# Fitting an antibody to the helical face of a tetratricopeptide repeat protein

The site on this tetratricopeptide repeat protein from Thiohalophilus sp. mixes leucines, valines and isoleucines with charged residues, most of them acidic. Covering a nonpolar surface is generally favorable, but taking water away from a charge is costly, and a binder here has to manage both at once.

Target sequence: MDADLLSRLVLYSNDSELVESIRKVAETGDIDAQYALGLIYAEGRGIEPDLVAAYRWLSRALEAGDKDAGDLRHIVLQQMNPLQIAEAEREQSGVCWQ

Starting antibody Fv: VH: EVQLVESGGGLVQPGGSLRLSCAASGFNLIFKVIHWVRQAPGKGLEWVASISQYSGSTSYADSVKGRFTISADTSKNTAYLQMNSLRAEDTAVYYCARAFYPLNLFGGIYYAGYFRYWGQGTLVTVSS VL: DIQMTQSPSSLSASVGDRVTITCRASQSIYNHLAWYQQKPGKAPKLLIYSASTLKSGVPSRFSGSRSGTDFTLTISSLQPEDFATYYCQQYYSGNLTFGQGTKVEIK

In silico complex, binder last:
Amino acid sequence: MDADLLSRLVLYSNDSELVESIRKVAETGDIDAQYALGLIYAEGRGIEPDLVAAYRWLSRALEAGDKDAGDLRHIVLQQMNPLQIAEAEREQSGVCWQ
Amino acid sequence: EVQLVESGGGLVQPGGSLRLSCAASGFNLIFKVIHWVRQAPGKGLEWVASISQYSGSTSYADSVKGRFTISADTSKNTAYLQMNSLRAEDTAVYYCARAFYPLNLFGGIYYAGYFRYWGQGTLVTVSS
Amino acid sequence: DIQMTQSPSSLSASVGDRVTITCRASQSIYNHLAWYQQKPGKAPKLLIYSASTLKSGVPSRFSGSRSGTDFTLTISSLQPEDFATYYCQQYYSGNLTFGQGTKVEIK
């Protein structure tokens, strides 16, 4: 991921256009961007918090090799209700594999 | 692969200064927490300091507050420990270690602070 | 600061023995406890986090448990590669602390 984009995330943490830029990078398979989206969605940084989206992006980062994403995903999971868990597992199954 | 490589250790006189580096590769340090942990010869592990670029926060053990400063340069993917006013008891192998960012989802309860990845260490000897 | 009292400081054991190492926290830390293994001249290696969760790739003979503020690392059948020093570490507070370590030596 572009270091300048990441530095802007730190400096301008509530910028929704920046979140969209990071999402586009994450969609290319960039592990750091996927992990960053997990953090952003879990905390609601620049967007409304969304634990389902956080779980989904952390799952992708984990599958791509970021072991810490698994630990973070576990924390997120403990705060999700059964409907959110079902939603996350359904979306992950439909999106995970290529 | 994830790697952390410490450098900058050496022999220094009491009252002197030294700067340690922790070069990170295989990940972007912005989204992780970098810690320094030290181990005096023949002794146990002691946490020293931590930095999160993502949250903009730093923290220090009481034994080093006011003498040590942790920082990072995102363009070099490298964290630093500036050690000033060094004392004989600062003699140790200094490790850098990586932890995931501790989410503050629920009233400031932190669920992170364990270290999956460690560097190999760099020796600092403070001796007259 | 949260003090971690680890015991014993050392023990001698034979291959195949069951080994138990304990840590006591000076206050409740819930399950925010990790265990590390360290061999001479090497950096520590994470074995267990969240008191009982085994890190991927760590042999199943290692296990962790919690009873209140008392935490236990168990090696069910000691192997030659398990002779090392073991540390517990709390991460409930931002001022992280380690136990003093337990050296496991060959008998």

The structures and changes in binding described here are a computational model's estimates, plausible but unmeasured. Residues are numbered sequentially along each chain, and antibody residues are marked VH or VL. Each candidate is compared with the parent sequence, the best design up to that point, and its swaps carry forward only where stated.

## VH Q53->F / F100->I

Predicted affinity stays about the same. VH position 53, in CDR-H2, only grazes target V10 with either side chain. In CDR-H3, VH I100 keeps the phenylalanine's contacts with target D68, D71 and L72 but no longer reaches I75. A smaller hydrophobic residue seems adequate here, at least in this pairing.

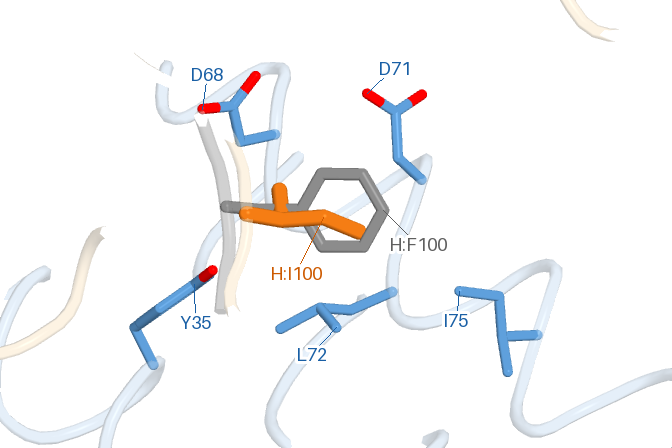
VH F100->I beside target D68, D71, L72 and I75, with the old side chain gray, the new one orange and target residues blue. Throughout, dashed lines are the polar contacts of just the one model drawn; only those that persist from model to model count as bonds in the text.

## VH N28->T / Y54->F

Predicted affinity increases, and both swaps enter the parent sequence. In CDR-H1, VH T28 retains the asparagine's contacts with target L6 and D32 and adds a hydrogen bond to D32. In CDR-H2, VH F54 gives up the tyrosine's side-chain hydrogen bonds to target E43 and R45, keeps the backbone bond to R45, and extends its packing from L39 and R45 to I40. Either the new bond or the added nonpolar contact could be responsible.

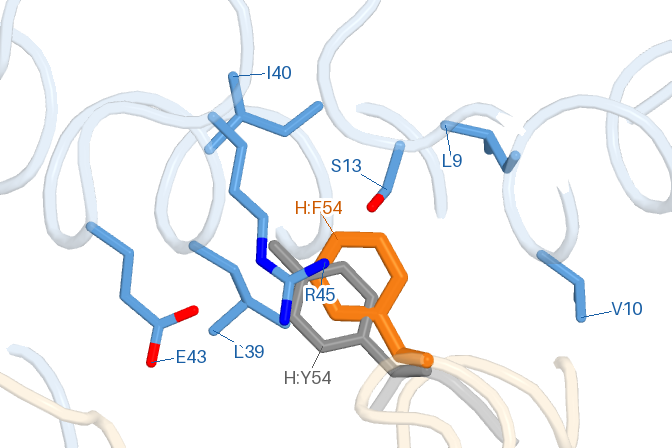
VH Y54->F among target L39, I40, E43 and R45.

## VH F54->V

This swap sharply decreases predicted affinity. The ring of VH F54 lies against target L39, I40 and R45, whereas the valine candidate cannot be placed reliably on the target. Valine is probably too short to span that patch.

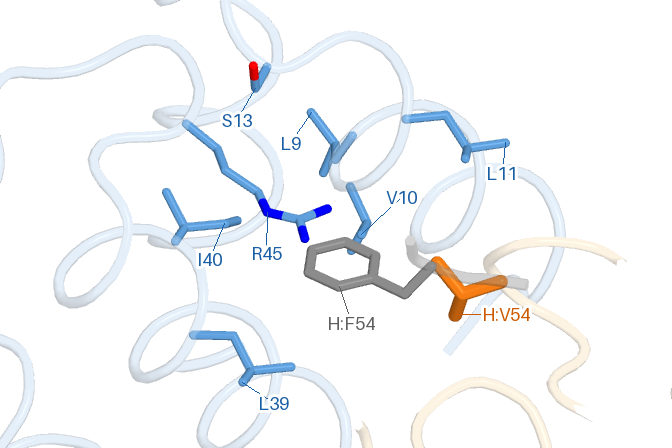
VH F54->V near target L39, I40 and R45.

## VH A99->K / Y101->N

Predicted affinity decreases with this CDR-H3 pair. VH position 99 remains at the fringe of target D68. VH N101 still touches target L39 and gains a hydrogen bond to Y35, but lacks the tyrosine's bonds to E43 and R45. VH T28 also loses some of its hold on target D32. The asparagine's shorter reach may be to blame, though the lysine could contribute.

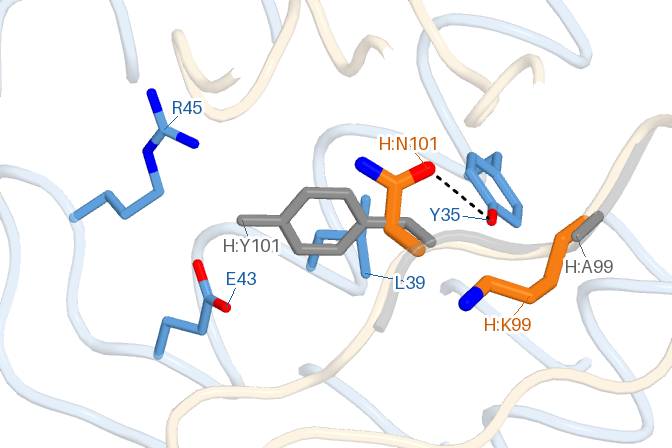
VH A99->K / Y101->N with target Y35, L39, E43 and R45.

## VH F27->Y / F31->S

The result is a large decrease in predicted affinity. In the parent's CDR-H1, VH F27 merely brushes target D32, while VH F31 nestles among target M1, L6, L9, D32, Y35 and A36. The candidate has no dependable binding geometry. A likely cause is that serine leaves the ring's largely nonpolar niche empty.

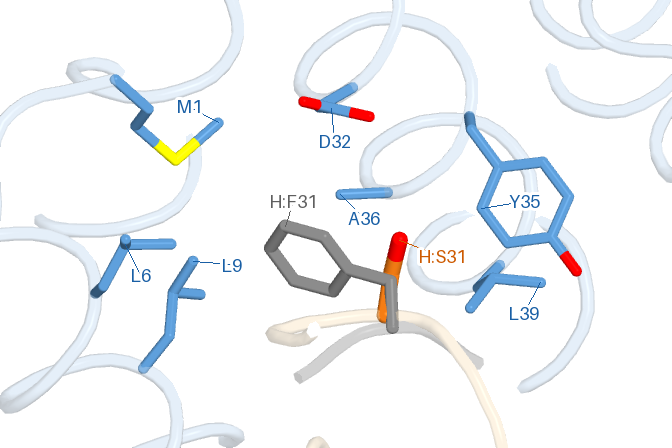
VH F31->S, overlaid on the parent's pose, with target L6, L9, Y35 and A36.

## VH A99->I

Predicted affinity falls steeply. VH A99 hardly meets target D68, so its contacts do not explain why the isoleucine candidate finds no convincing fit. Branching next to the backbone may disturb the base of CDR-H3.

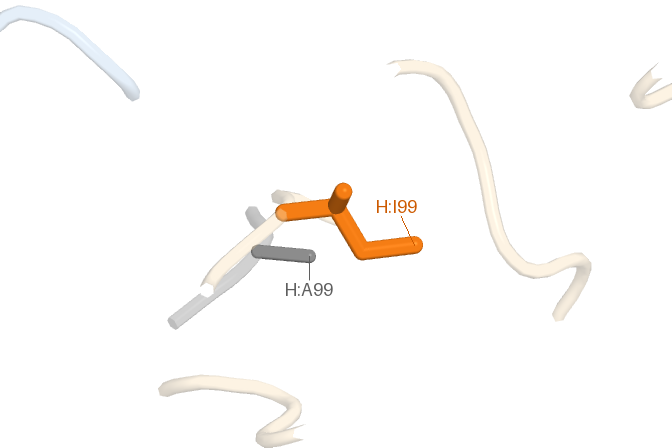
VH A99->I, with no target residue near enough to draw.

## VH F100->W / Y117->R

Together these swaps greatly decrease predicted affinity. In the parent, VH F100 rests on target D68, D71, L72 and I75, and VH Y117, at the end of CDR-H3, skims target K67. The new complex is too uncertain to read. Tryptophan may be too bulky against this helix, but its effect cannot be separated from the arginine's.

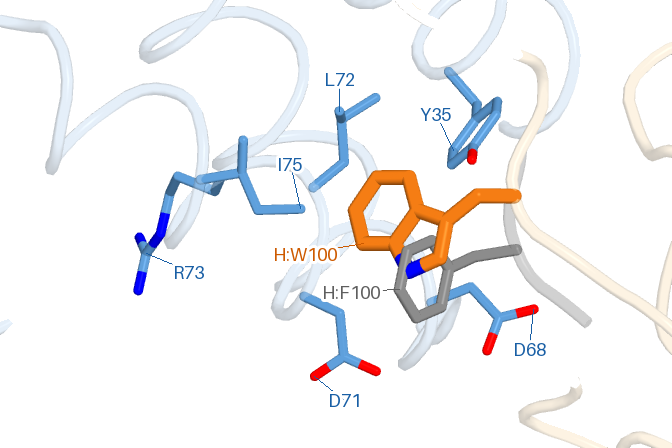
VH F100->W against target D68, D71, L72 and I75.

## VL K55->E

Here predicted affinity increases, and the swap joins the parent sequence. VL K55, in CDR-L2, has no consistent contact with the target, while the glutamate lightly touches target K67. Reversing the charge plausibly turns repulsion into attraction, which can act without close packing.

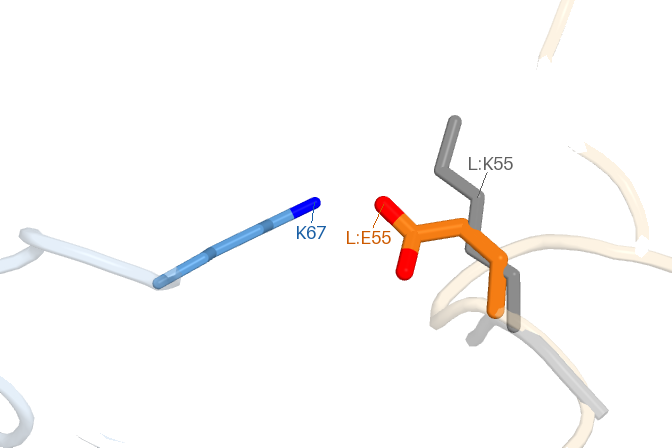
VL K55->E next to target K67.

## VH Y114->F

Predicted affinity is essentially unchanged, so the parent keeps its tyrosine. VH Y114, in CDR-H3, both leans on target D71 and hydrogen bonds to it, and phenylalanine preserves only the packing. The bond seems to add little, perhaps because water serves the carboxylate equally well.

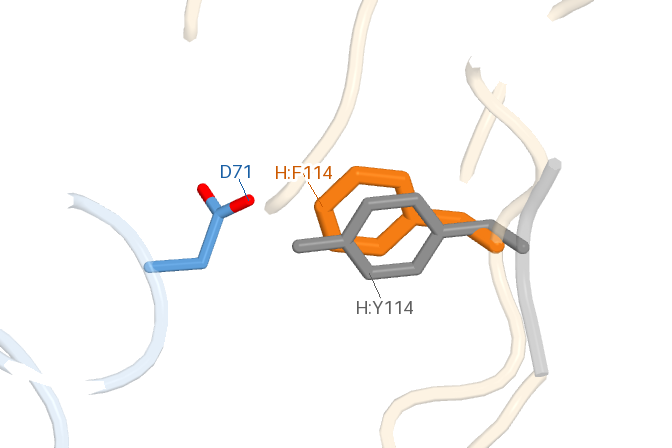
VH Y114->F beside target D71.

## VH F31->Y / R116->Y

This candidate's predicted affinity decreases steeply, and its position on the target is unresolved. Tyrosine at VH 31 brings a hydroxyl to a ring surrounded by target residues such as L6, L9 and A36. In CDR-H3, VH R116 lies along target K67 and forms salt bridges with D68 and D71, which a neutral tyrosine cannot make. Either change could be costly.

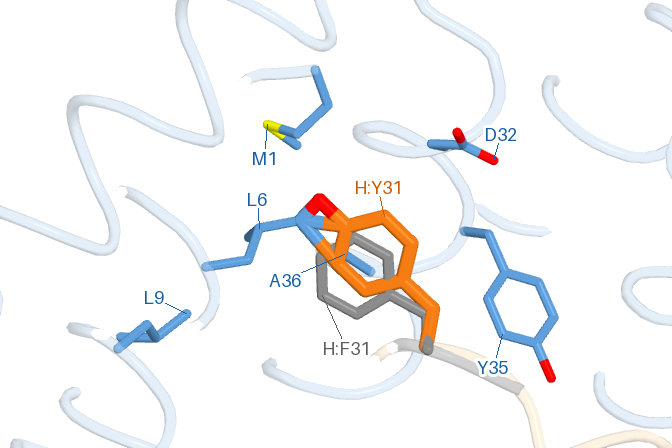
VH F31->Y among target M1, L6, L9, D32, Y35 and A36.

## VH F27->K / I30->V

A large drop in predicted affinity follows, with CDR-H1 rearranged on the target. VH K27 meets target I31, where the phenylalanine only brushed D32. VH V30 keeps target L6 but trades V10 for D32, and VH T28 loses its packing on target L6 and D32 along with a hydrogen bond to D32. The new contacts apparently fail to repay those lost.

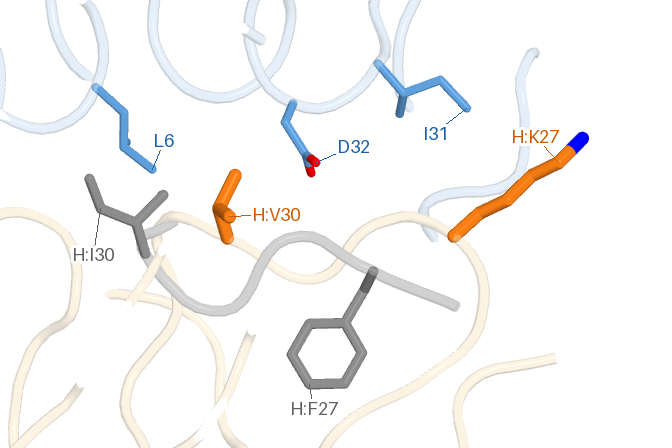
VH F27->K / I30->V with target L6, I31 and D32, the parent overlaid on the candidate's pose.

## VH I30->V / Y101->F

Predicted affinity decreases. The shorter VH V30 holds target V10 but loses L6. VH F101 stays against target L39, without the tyrosine's packing on E43 or its hydrogen bonds to Y35, E43 and R45. This hydroxyl may therefore be useful, although the valine clouds that reading.

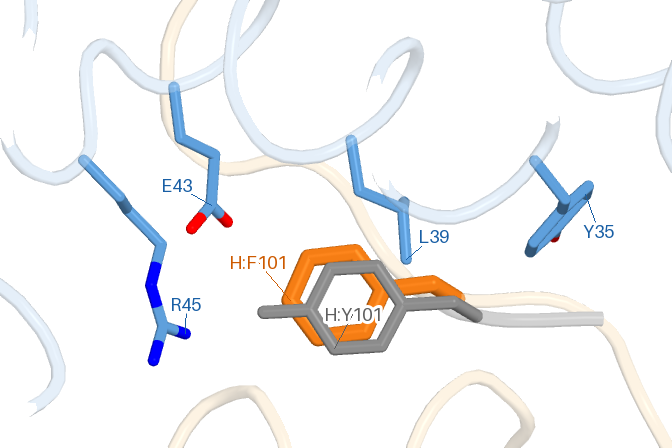
VH Y101->F near target Y35, L39, E43 and R45.

## VH L103->Y

The swap lowers predicted affinity. VH L103, in CDR-H3, sits between target L39, A42, E43 and L72. Tyrosine keeps A42 and L72 and bonds to the A42 backbone, but the hydrogen bonds from VH Y101 to target R45 and from VH N104 to target E43 disappear. The larger ring probably nudges the loop out of place.

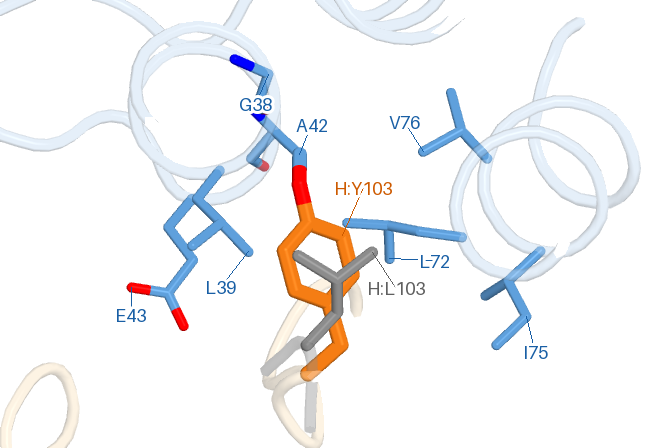
VH L103->Y among target L39, A42, E43 and L72.

## VH L103->G

Predicted affinity holds roughly level, and leucine stays in the parent sequence. Glycine leaves only glancing contact with target L39, E43 and L72. VH Y101 again loses its bond to target R45, while VH F106 picks up target I75. That new contact may compensate, or the leucine's packing may matter less than it appears to.

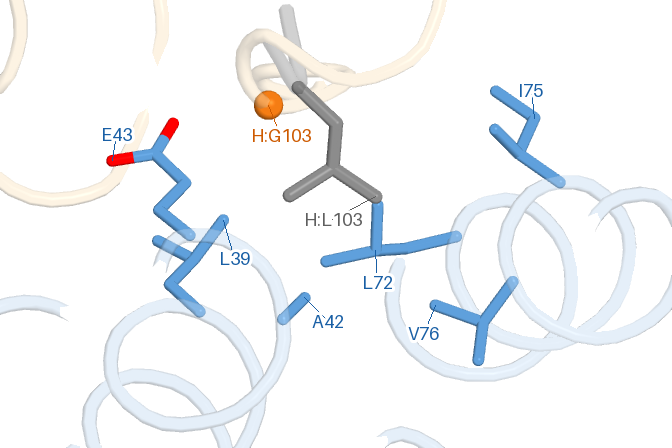
VH L103->G with target L39, A42, E43, L72 and I75.

## VH Y101->L / N104->L

With these CDR-H3 swaps, predicted affinity decreases. VH L101 retains target L39 but none of the tyrosine's hydrogen bonds, and VH L104 lacks the asparagine's backbone bond to target E43. Nearby, VH F100 slips off target L72 and VH L103 off target A42. Leucines seem a poor match for the polar surface around target E43.

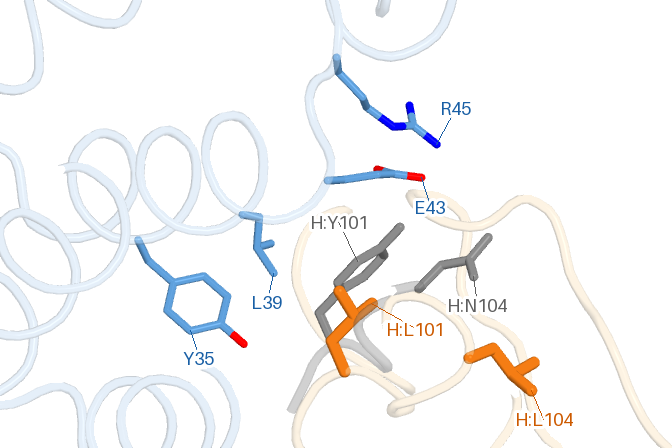
VH Y101->L / N104->L beside target Y35, L39, E43 and R45.

## VH I30->Y / K32->R

Predicted affinity increases greatly, and this candidate becomes the parent sequence. In CDR-H1, VH R32 keeps the lysine's packing on target Y35 and its salt bridges with D66 and D68, and also bridges to target D32. Arginine's broad guanidinium group is well suited to sharing its charge among carboxylates.

VH Y30 keeps target V10 and releases L6, while neighboring VH F31 moves from target M1 and L9 onto V10, I22 and L39. The gain could come from the wider charge network, the repacking or both.

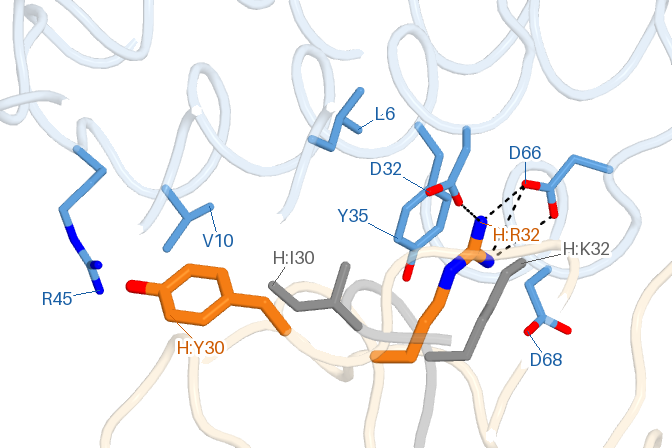
VH I30->Y / K32->R with target L6, V10, D32, Y35, D66 and D68.

## VH F31->Y / L105->K

Predicted affinity decreases sharply, and the antibody shifts on the target. VH Y31 keeps target I22 and A36 but leaves V10 and L39 for D32 and A33. In CDR-H3, VH K105 scarcely reaches target Q79, on which the leucine rests. Both candidates carrying VH Y31 fare badly, suggesting that this niche resists a hydroxyl, though neither tests it alone.

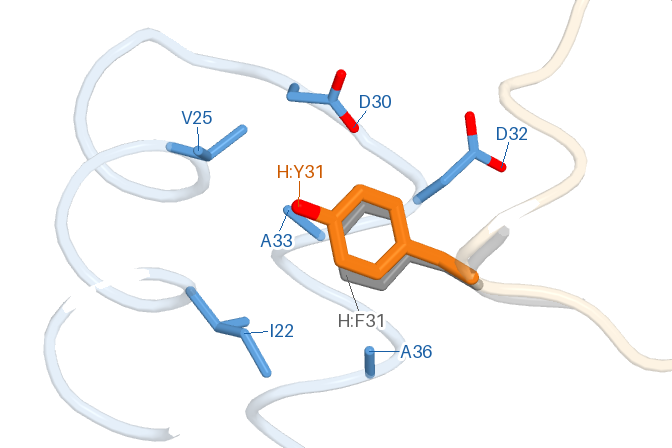
VH F31->Y near target I22, D32, A33 and A36, the parent overlaid on the candidate's pose.

## VH F54->Q / F100->K

This pair brings a large decrease in predicted affinity. VH Q54 holds target L39 and R45 but loses I40 and E43. VH K100 gains a salt bridge with target D71 while giving up L72 and I75. The new ion pair apparently cannot replace the surface that the rings cover.

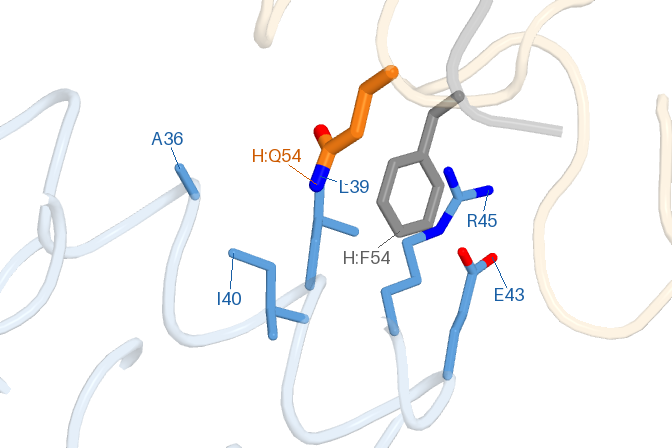
VH F54->Q among target L39, I40, E43 and R45.

## The resulting design

The best design combines VH N28->T / I30->Y / K32->R / Y54->F with VL K55->E. Its predicted affinity is far above that of the starting antibody, and its interface is modelled with confidence.

Final sequence: VH: EVQLVESGGGLVQPGGSLRLSCAASGFTLYFRVIHWVRQAPGKGLEWVASISQFSGSTSYADSVKGRFTISADTSKNTAYLQMNSLRAEDTAVYYCARAFYPLNLFGGIYYAGYFRYWGQGTLVTVSS VL: DIQMTQSPSSLSASVGDRVTITCRASQSIYNHLAWYQQKPGKAPKLLIYSASTLESGVPSRFSGSRSGTDFTLTISSLQPEDFATYYCQQYYSGNLTFGQGTKVEIK

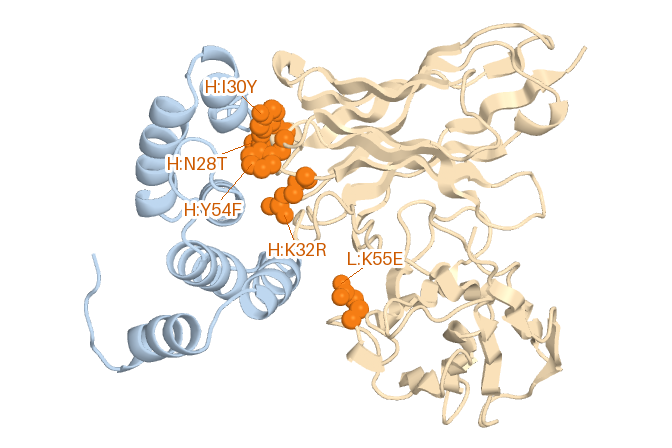
The whole final complex, with the target pale blue, the antibody pale orange and side chains that differ from the start as orange spheres.

## What this target wants from a binder

The predictions favor aromatic rings on the nonpolar patches: VH F31 against target V10, I22, A36 and L39, VH Y30 beside it on target V10, and VH F54 over target L39 and I40. VH 100 appears to want a medium-sized hydrophobic side chain, such as phenylalanine or isoleucine.

They also favor complementary charges. VH R32, R98 and R116 engage the target's acidic cluster of D32, D66, D68 and D71, and VL E55 forms a salt bridge with target K67 in the final model. VH T28 supplies hydrogen bonds to target D32, and tyrosine is preferred at VH 101, where it spans target Y35, L39 and E43.

The predictions argue against small or polar replacements at VH 31, losing the ring at VH 54, isoleucine at VH 99 and a bulky ring at VH 103. They are more forgiving of losing the VH Y114 hydroxyl or the VH L103 side chain. Many of these preferences rest on paired swaps, so they are firmest where a swap stands alone.